The binder covers an exposed strand edge and its neighboring loops on KdsC, a 3-deoxy-D-manno-octulosonate 8-phosphate phosphatase from the Terrabacteria group. This surface mixes tyrosine rings, charged side chains and backbone available for hydrogen bonding.

Target sequence: MSNALNFKDKIKLVISDFDGIFTDGSIYISDDGQNSYKKISYQDIMGVSILIKNNIDFAIISGEKSGAISYLKNKFPKIVVHEGIRDKLIVLKKIINEYNINLDNVVYIGDDINDIECLKFVNNKFTVKNGNFKVKKVDNIQIIEKNEYGFGAFRQIVDEVIINNEKFC

Starting 63-residue minibinder: SLTEFYKVSVFIVPRRNEDGERVTQILVVLMHKANPERDTELGPFPTRAIARAVRAAVLEAMQ

The predicted pose of the binder on its target:
């Protein structure tokens, strides 16, 4: 990859928003208006599997509840899910405290205004090309260029985490 | 019959186009019942009526 991502240390915990990271931010609304769906990529699902196989903990913090998040939790029972969250920073701090790890070992991935305080708090911070312009202004943020609509962006970050971590074994 | 493996539905999808403009797309989606990686999107269509006609034609072709 010509634009390799940088990490402060070995990564032990990855924390991500869901909408705009695992999805392109779209909601598919049924013709009768009664149902809504979200599309996720198999590449990003495999990203979660890769983290688990490499003993890297993974958490989702989402402002909404979603069947797509429930699908991931059912497929990967070891992941941590917090959904319906109004204040993501409070939850982020609780997760990090429970792991008792350095902020240099943590990744946060977010794309919108409600992620800014979380992004400012961690030392390895990432957004996507189509993320909010205010998020892109966060100091030292790294922007993922692989997929403009979010699909495969999570997987790219995971692949780079694995490459980074090989330097510490 | 392919209808054993797919659900075919009309969706209304607000999204951004290649120029970053907000658009609402009317799509027909062939949703694979077991494997979402095989999902196929058709469209966008200019009206919901056209999308419903396309859905019907796809279902007929799958017989």
């Amino acid at each position: 990859m010509s634009n390799a991502l940088n990490f402060k240390d070995k990564i032990k915990l990855v924390i991500s928003d869901f909408d705009g990271i695992f999805t392109d931010g779209s909601i598919y609304i049924s013709d009768d208006g009664q149902n809504s769906y979200k599309k996720i990529s198999y590449q990003d699902i495999m990203g979660v599997s890769i983290l688990i196989k490499n003993n890297i903990d993974f958490a989702i913090i989402s402002g909404e509840k979603s069947g797509a998040i429930s699908y991931l939790k059912n497929k990967f029972p070891k992941i941590v899910v917090h959904e319906g969250i109004r204040d993501k920073l409070i939850v982020l701090k609780k997760i990090i405290n429970e792991y008792n790890i350095n902020l240099d070992n943590v990744v946060y991935i977010g794309d919108d205004i409600n992620d800014i305080e979380c992004l400012k708090f961690v030392n390895n911070k990432f957004t996507v090309k189509n993320g909010n312009f205010k998020v892109k202004k966060v100091d030292n943020i790294q922007i993922i260029e692989k997929n403009e609509y979010g699909f495969g962006a999570f997987r790219q970050i995971v692949d780079e985490v694995i490459i980074n971590n090989e330097k510490f074994c | 019959s392919l209808t054993e493996f797919y659900k075919v539905s009309v969706f209304i999808v607000p999204r951004r186009n290649e120029d970053g403009e907000r658009v609402t797309q009317i799509l027909v989606v062939l949703m694979h019942k077991a494997n979402p990686e095989r999902d196929t999107e058709l469209g966008p269509f200019p009206t919901r009526a056209i999308a419903r006609a396309v859905r019907a034609a796809v279902l007929e072709a799958m017989q």

All structures and outcomes here come from computation and have not been checked by experiment. Every edit is to the binder, and each design is built from and compared with the running best, initially the starting sequence.

## Design 1

Would Phe11→Tyr + Asp19→Arg + Glu41→Lys hurt binding? Phe11, on the first strand, rests against target Tyr28, Ser30 and Tyr37. Loop residue Asp19 has no lasting contact. Glu41, on the third strand, hydrogen-bonds to target Tyr28 and salt-bridges target Lys39.

Yes, it is predicted to hurt. No reliable bound arrangement emerges, so the cause is unclear.

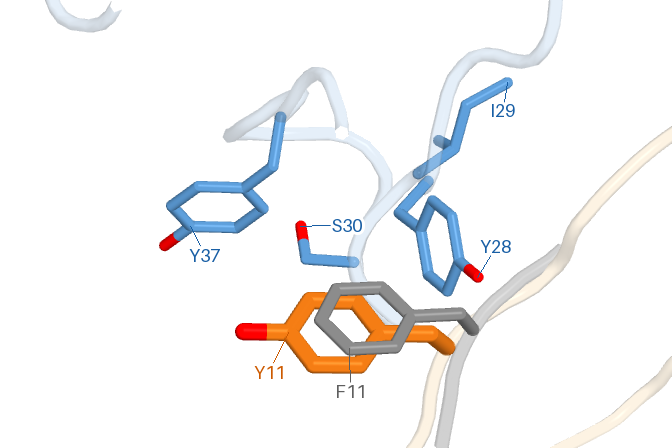
Phe11→Tyr beside target Tyr28, Ser30 and Tyr37, with the old side chain gray, the new one orange and target residues blue. Throughout, dashed lines are the polar contacts of just the one model drawn; the text counts only contacts that most of the models share.

## Design 2

What is the impact of Glu41→Lys alone, reversing the charge paired with target Lys39?

Predicted binding strength decreases. The binder's placement is uncertain, but trading attraction for repulsion is a plausible cause.

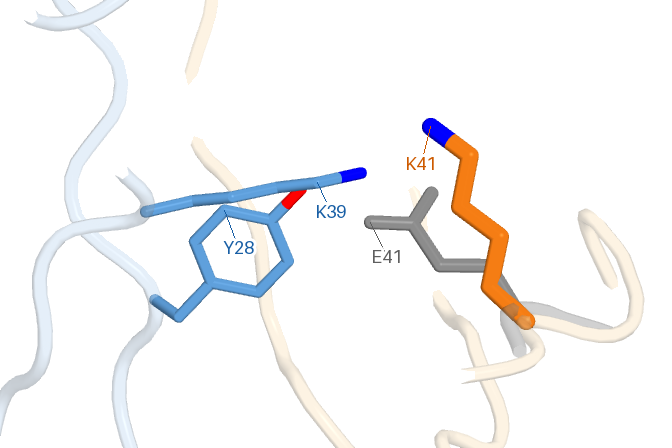
Glu41→Lys, overlaid on the earlier pose, near target Tyr28 and Lys39.

## Design 3

Would Phe11→Tyr + Glu18→Pro + Arg48→Lys tighten or loosen the grip? Phe11 lies against the target's tyrosines, loop residue Glu18 has no regular partner, and helix residue Arg48 salt-bridges target Asp31.

Loosen it, the model predicts, with no dependable pose. Tyrosine's hydroxyl may fit poorly, or lysine may not match arginine's reach.

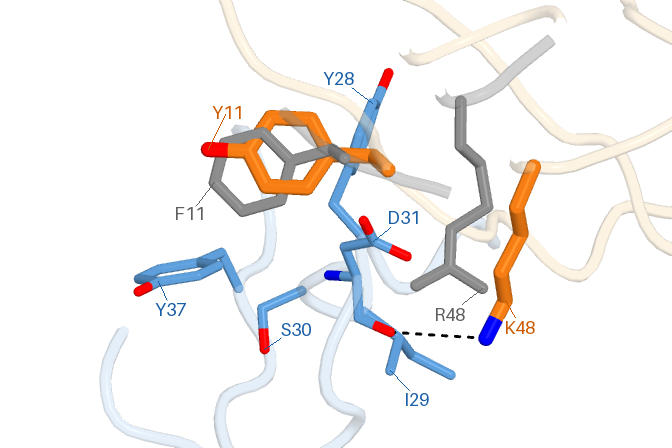
Phe11→Tyr + Arg48→Lys near target Tyr28, Ser30, Asp31 and Tyr37.

## Design 4

Would Phe11→Ile + Glu37→Lys + Arg48→Val hurt binding? Besides Phe11's ring and Arg48's salt bridge, this changes loop residue Glu37, which touches target Tyr42 and hydrogen-bonds to its backbone.

Yes, weaker binding is expected, and the pose is unresolved. Each edit removes chemistry the interface uses, so any could be responsible.

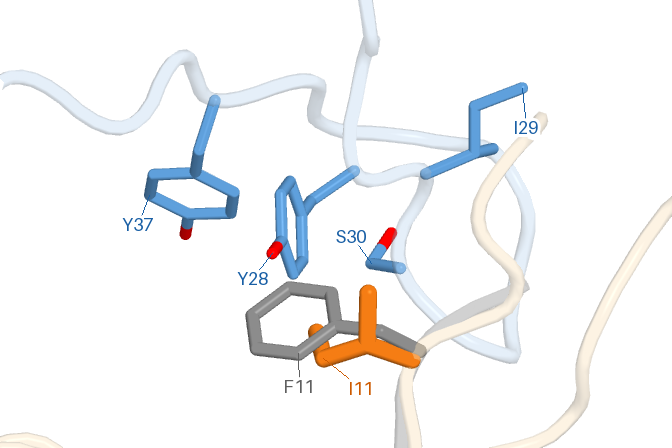
Phe11→Ile, overlaid on the earlier pose, beside target Tyr28, Ser30 and Tyr37.

## Design 5

What is the impact of Asp19→Arg alone, at a loop position with no lasting target contact?

Predicted binding strength is about the same. Arg19 finds no partner either, which probably explains this, and Glu37 loses its bond to target Tyr42's backbone. The starting sequence remains the running best.

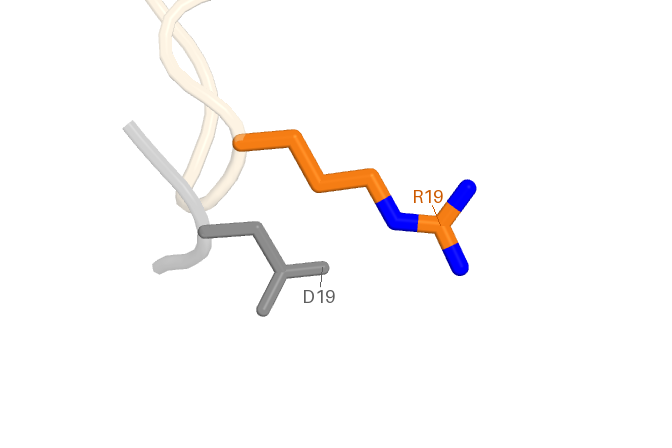
Asp19→Arg, with no target residue near enough to draw.

## Design 6

Would Ile12→Trp + Glu18→His tighten or loosen the grip? Ile12 pairs backbone to backbone with target Ile29, while Glu18 is unengaged.

The prediction is a looser grip, without a trustworthy pose. Bulky tryptophan might disturb the strand pairing, though the histidine could also matter.

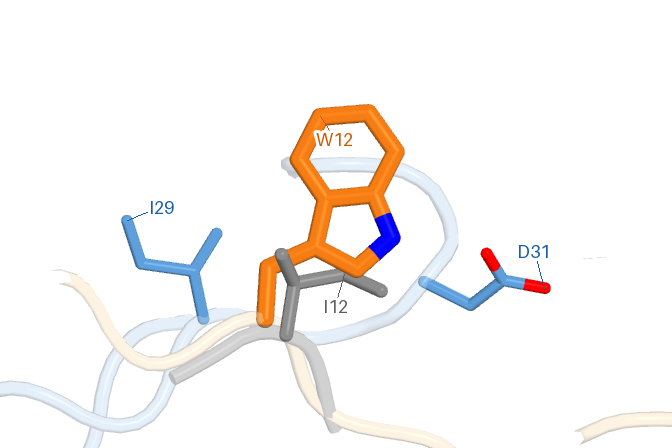
Ile12→Trp near target Ile29 and Asp31.

## Design 7

Would Pro14→Lys + Glu18→Pro + Glu41→Lys hurt binding? Pro14, on the first strand, leans on target Ile29. Glu18 is free, and Glu41 engages target Tyr28 and Lys39.

No, it should actually help, and this becomes the running best. Lys14 still touches target Ile29 and adds a backbone hydrogen bond with target Ile27. Pro18 meets target Asn130, and Lys41 bonds to target Asp24 and Tyr28. Binder Asp39 takes over the salt bridge to target Lys39, while Val10 and Arg15 lose their polar contacts.

Unlike proline, lysine has a backbone NH, which may extend the strand pairing, but no edit can be credited separately. Lys41, unfavorable alone, is accommodated in this company.

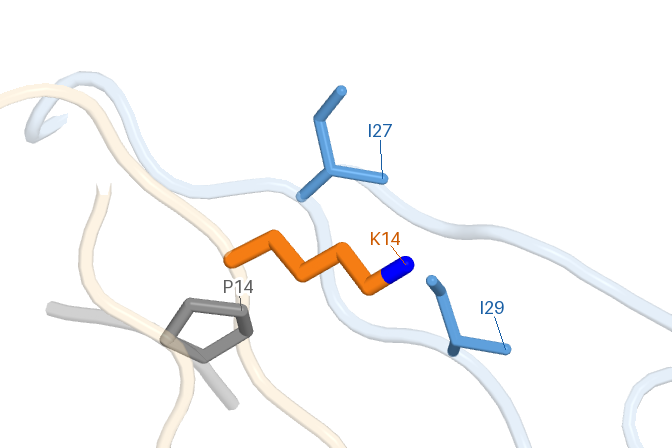
Pro14→Lys beside target Ile27 and Ile29.

## Design 8

What is the impact of Arg48→Glu, at the helix position that salt-bridges target Asp31?

Predicted binding strength falls sharply, and no convincing pose remains. An acid facing another acid probably turns attraction into repulsion.

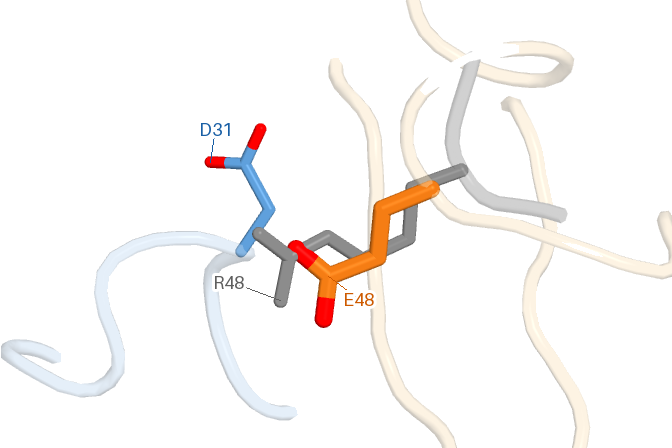
Arg48→Glu near target Asp31.

## Design 9

Would Glu37→Phe + Arg48→Tyr tighten or loosen the grip? Glu37 now hydrogen-bonds to target Ser41, and Arg48 pairs with target Asp31.

Loosen it greatly, by prediction, leaving the placement uncertain. Uncharged rings presumably cannot reproduce these polar interactions.

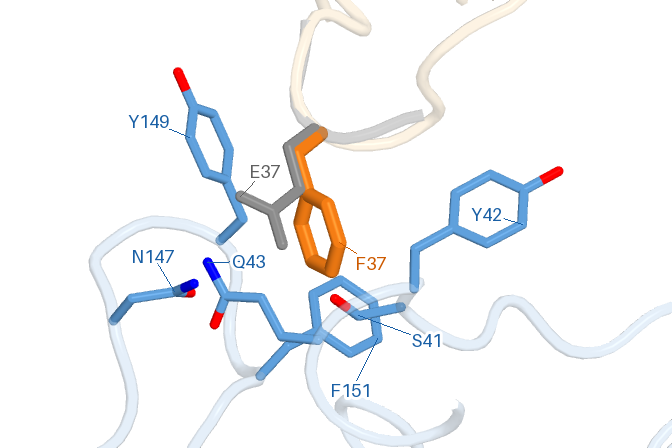
Glu37→Phe, overlaid on the earlier pose, near target Ser41, Tyr42, Tyr149 and Phe151.

## Design 10

Would Asp19→Arg hurt the current running best, where Asp19 still has no regular partner?

No, it is predicted to help, and the edit is kept. Arg19 grazes target Asn132 and Phe133, contacts too light to explain the gain fully. Since this edit made little difference earlier, design 7's changes may have brought the loop within reach.

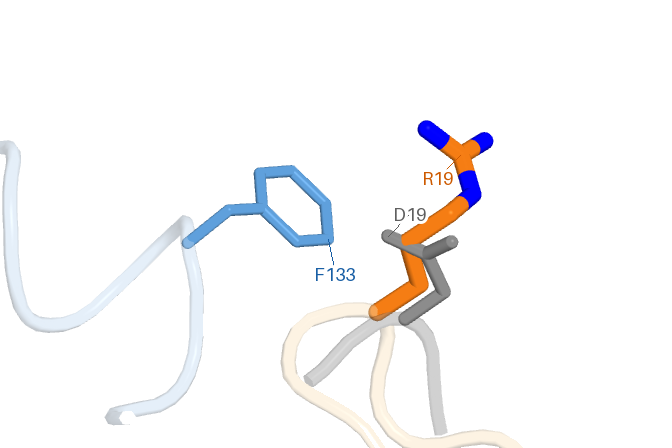
Asp19→Arg near target Phe133.

## Design 11

What is the impact of Lys7→Asp + Pro18→Glu + Thr40→Ile? Strand residues Lys7 and Thr40 have no lasting target contacts. Pro18 touches target Asn130 and now shares a backbone hydrogen bond with target Phe133.

Computed binding strength decreases. Glu18 only brushes target Gly131 and Phe133, and Phe11 leaves target Ser30, while Asp7 and Ile40 stay unengaged. New contacts, including Glu37 against target Tyr149 and Phe151, apparently fail to offset the loop's lost hold.

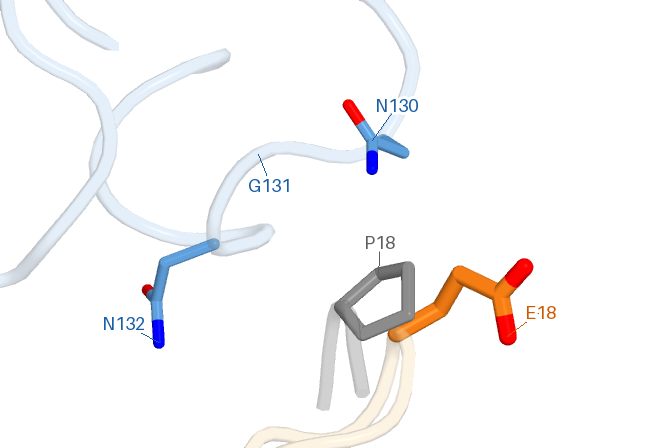
Pro18→Glu near target Asn130, Gly131 and Asn132.

## Design 12

Would Val10→Ala + Phe11→Val tighten or loosen the grip? Val10 touches target Asp31, and Phe11 spans target Tyr28, Ser30 and Tyr37.

A much looser grip is expected. Ala10 makes a backbone hydrogen bond with target Asp31, but Val11 only skims target Tyr28, Ile29 and Tyr37. The smaller side chains probably leave this patch underfilled.

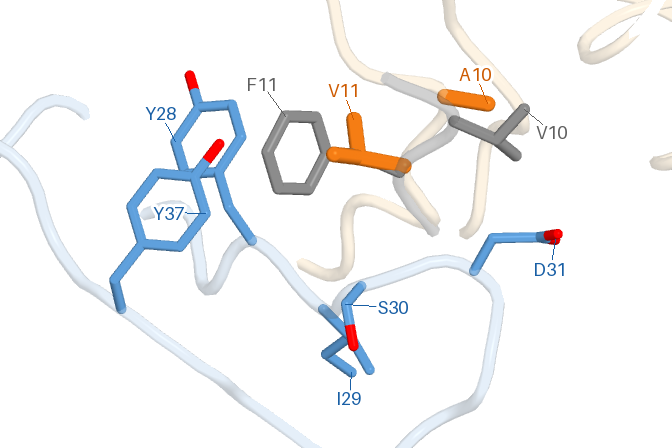
Val10→Ala + Phe11→Val beside target Tyr28, Ser30, Asp31 and Tyr37.

## Design 13

Would Phe11→Tyr + Lys14→Ile + Gly20→Glu hurt binding? Phe11 covers the tyrosine patch, Lys14 engages target Ile27 and Ile29, and Gly20, on the second strand, lightly touches target Asn132.

Yes, it is predicted to hurt badly. With no credible pose, the cause stays open, though Tyr11 again accompanies a loss.

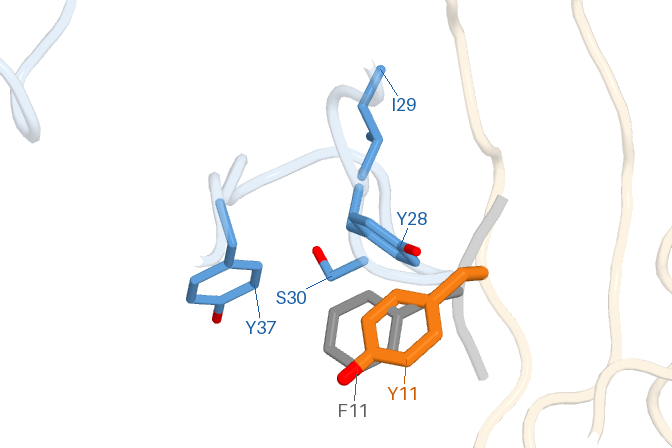
Phe11→Tyr beside target Tyr28, Ser30 and Tyr37.

## Design 14

What is the impact of Pro36→Leu + Arg52→Gly? Loop residue Pro36 grazes target Lys39, and helix residue Arg52 salt-bridges target Asp31.

Predicted binding strength drops steeply. Leu36's backbone hydrogen-bonds to target Lys39, but Gly52 loses contact. The missing salt bridge is a likely cause, and glycine may also destabilize the helix.

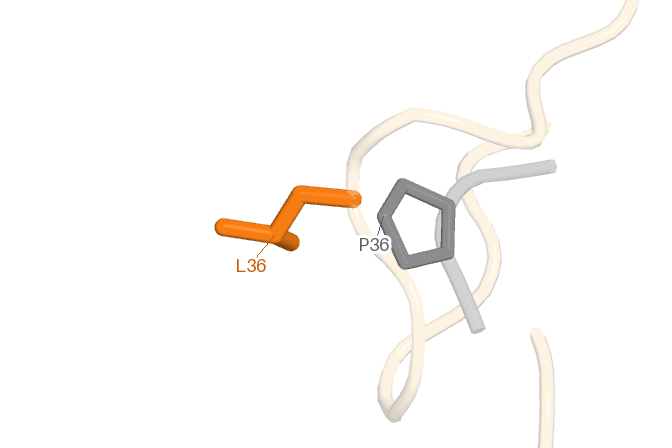
Pro36→Leu, with no target residue near enough to draw.

## Design 15

Would Val13→Asp + Arg15→Met + Pro18→Tyr tighten or loosen the grip? On the first strand, Val13 rests on target Tyr28 and Arg15 on target Ser26. Pro18 holds target Asn130 and Phe133.

Loosen it considerably, the model suggests. Asp13 and Met15 keep those contacts, and Asp13 adds a hydrogen bond to target Ser26. Tyr18 retains the backbone bond but leaves target Asn130. The contacts hardly explain so large a loss; aspartate's poor suitability for strands may contribute.

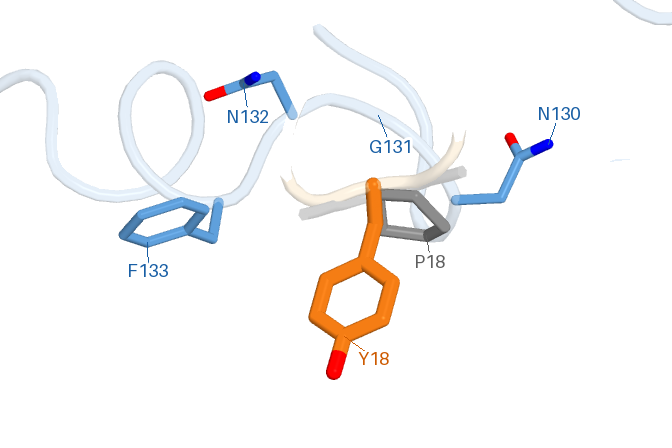
Pro18→Tyr near target Asn130, Gly131, Asn132 and Phe133.

## Design 16

Would Phe11→Leu + Gly20→Glu hurt binding? Phe11 contacts target Tyr28, Ser30 and Tyr37, while Gly20 brushes target Asn132.

Yes, a large loss is predicted. Leu11 no longer reaches target Tyr28, Glu20 finds no partner, and Pro18 loses its bond with target Phe133. Leucine may cover too little surface, and replacing flexible glycine may shift the adjoining loop.

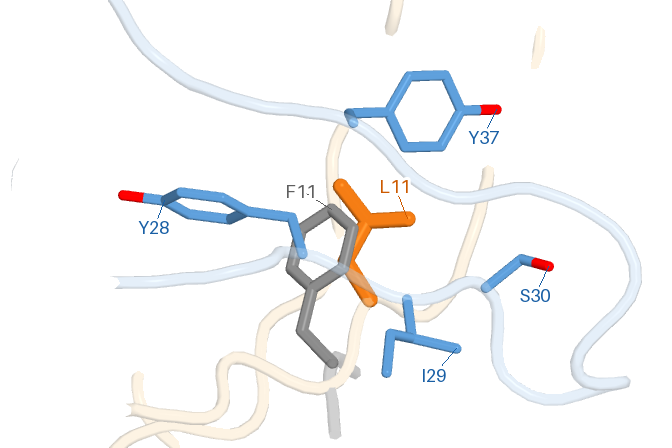
Phe11→Leu beside target Tyr28, Ser30 and Tyr37.

## Design 17

What is the impact of Lys7→Asp + Pro18→Glu? Lys7 is unengaged, while Pro18 contacts target Asn130 and Phe133.

Predicted binding strength increases, giving a new running best. Glu18 keeps both contacts and adds a salt bridge to target Lys136, a plausible source of the gain, although Asp7 could contribute without touching the target. Design 11 differs only by Thr40→Ile, which implicates that edit in its loss, probably through an indirect effect.

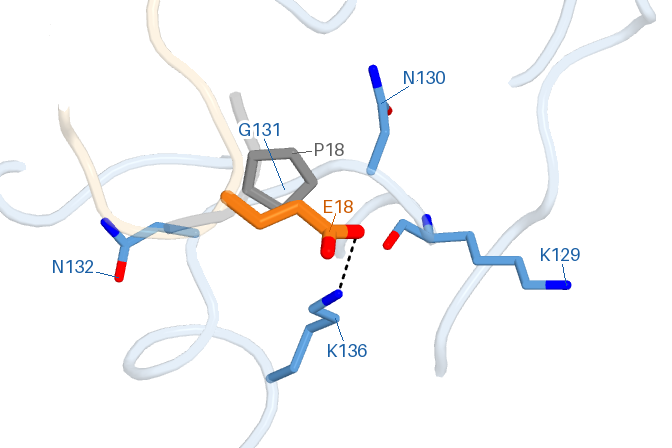
Pro18→Glu near target Asn130, Gly131, Asn132 and Lys136.

## The resulting binder

Design 17 is the best overall, with a confidently modelled interface and far stronger predicted binding than the start. It carries Lys7→Asp + Pro14→Lys + Asp19→Arg + Glu41→Lys, with position 18 back to its original glutamate.

Final sequence: SLTEFYDVSVFIVKRRNERGERVTQILVVLMHKANPERDTKLGPFPTRAIARAVRAAVLEAMQ

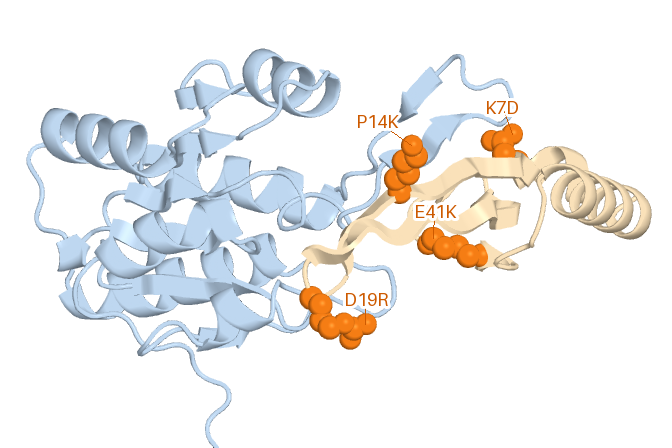
The whole final complex, with the target pale blue, the binder pale orange and side chains that differ from the start as orange spheres.

## What this target wants

The predictions favor a binder strand whose Ile12 and Lys14 pair backbone to backbone with target Ile29 and Ile27. Hydrophobic Phe11 and Val13 cover target Tyr28, with Phe11's ring also reaching target Ser30 and Tyr37.

Around this strand, they favor complementary charges: binder Arg48 and Arg52 at target Asp31, binder Asp39 at target Lys39, and binder Glu18 at target Lys136. In the loops, binder Glu37 hydrogen-bonds to target Ser41 and Tyr42, while Arg19's long side chain lies against target Phe133. Arg19 and Lys41 depend on context, and Lys41 still sits near the like charge of target Lys39.

The predictions most clearly discourage an acid at binder position 48. They also argue against Ile40 and against replacing Phe11, Gly20 or either helix arginine, although most of that evidence comes from combined edits.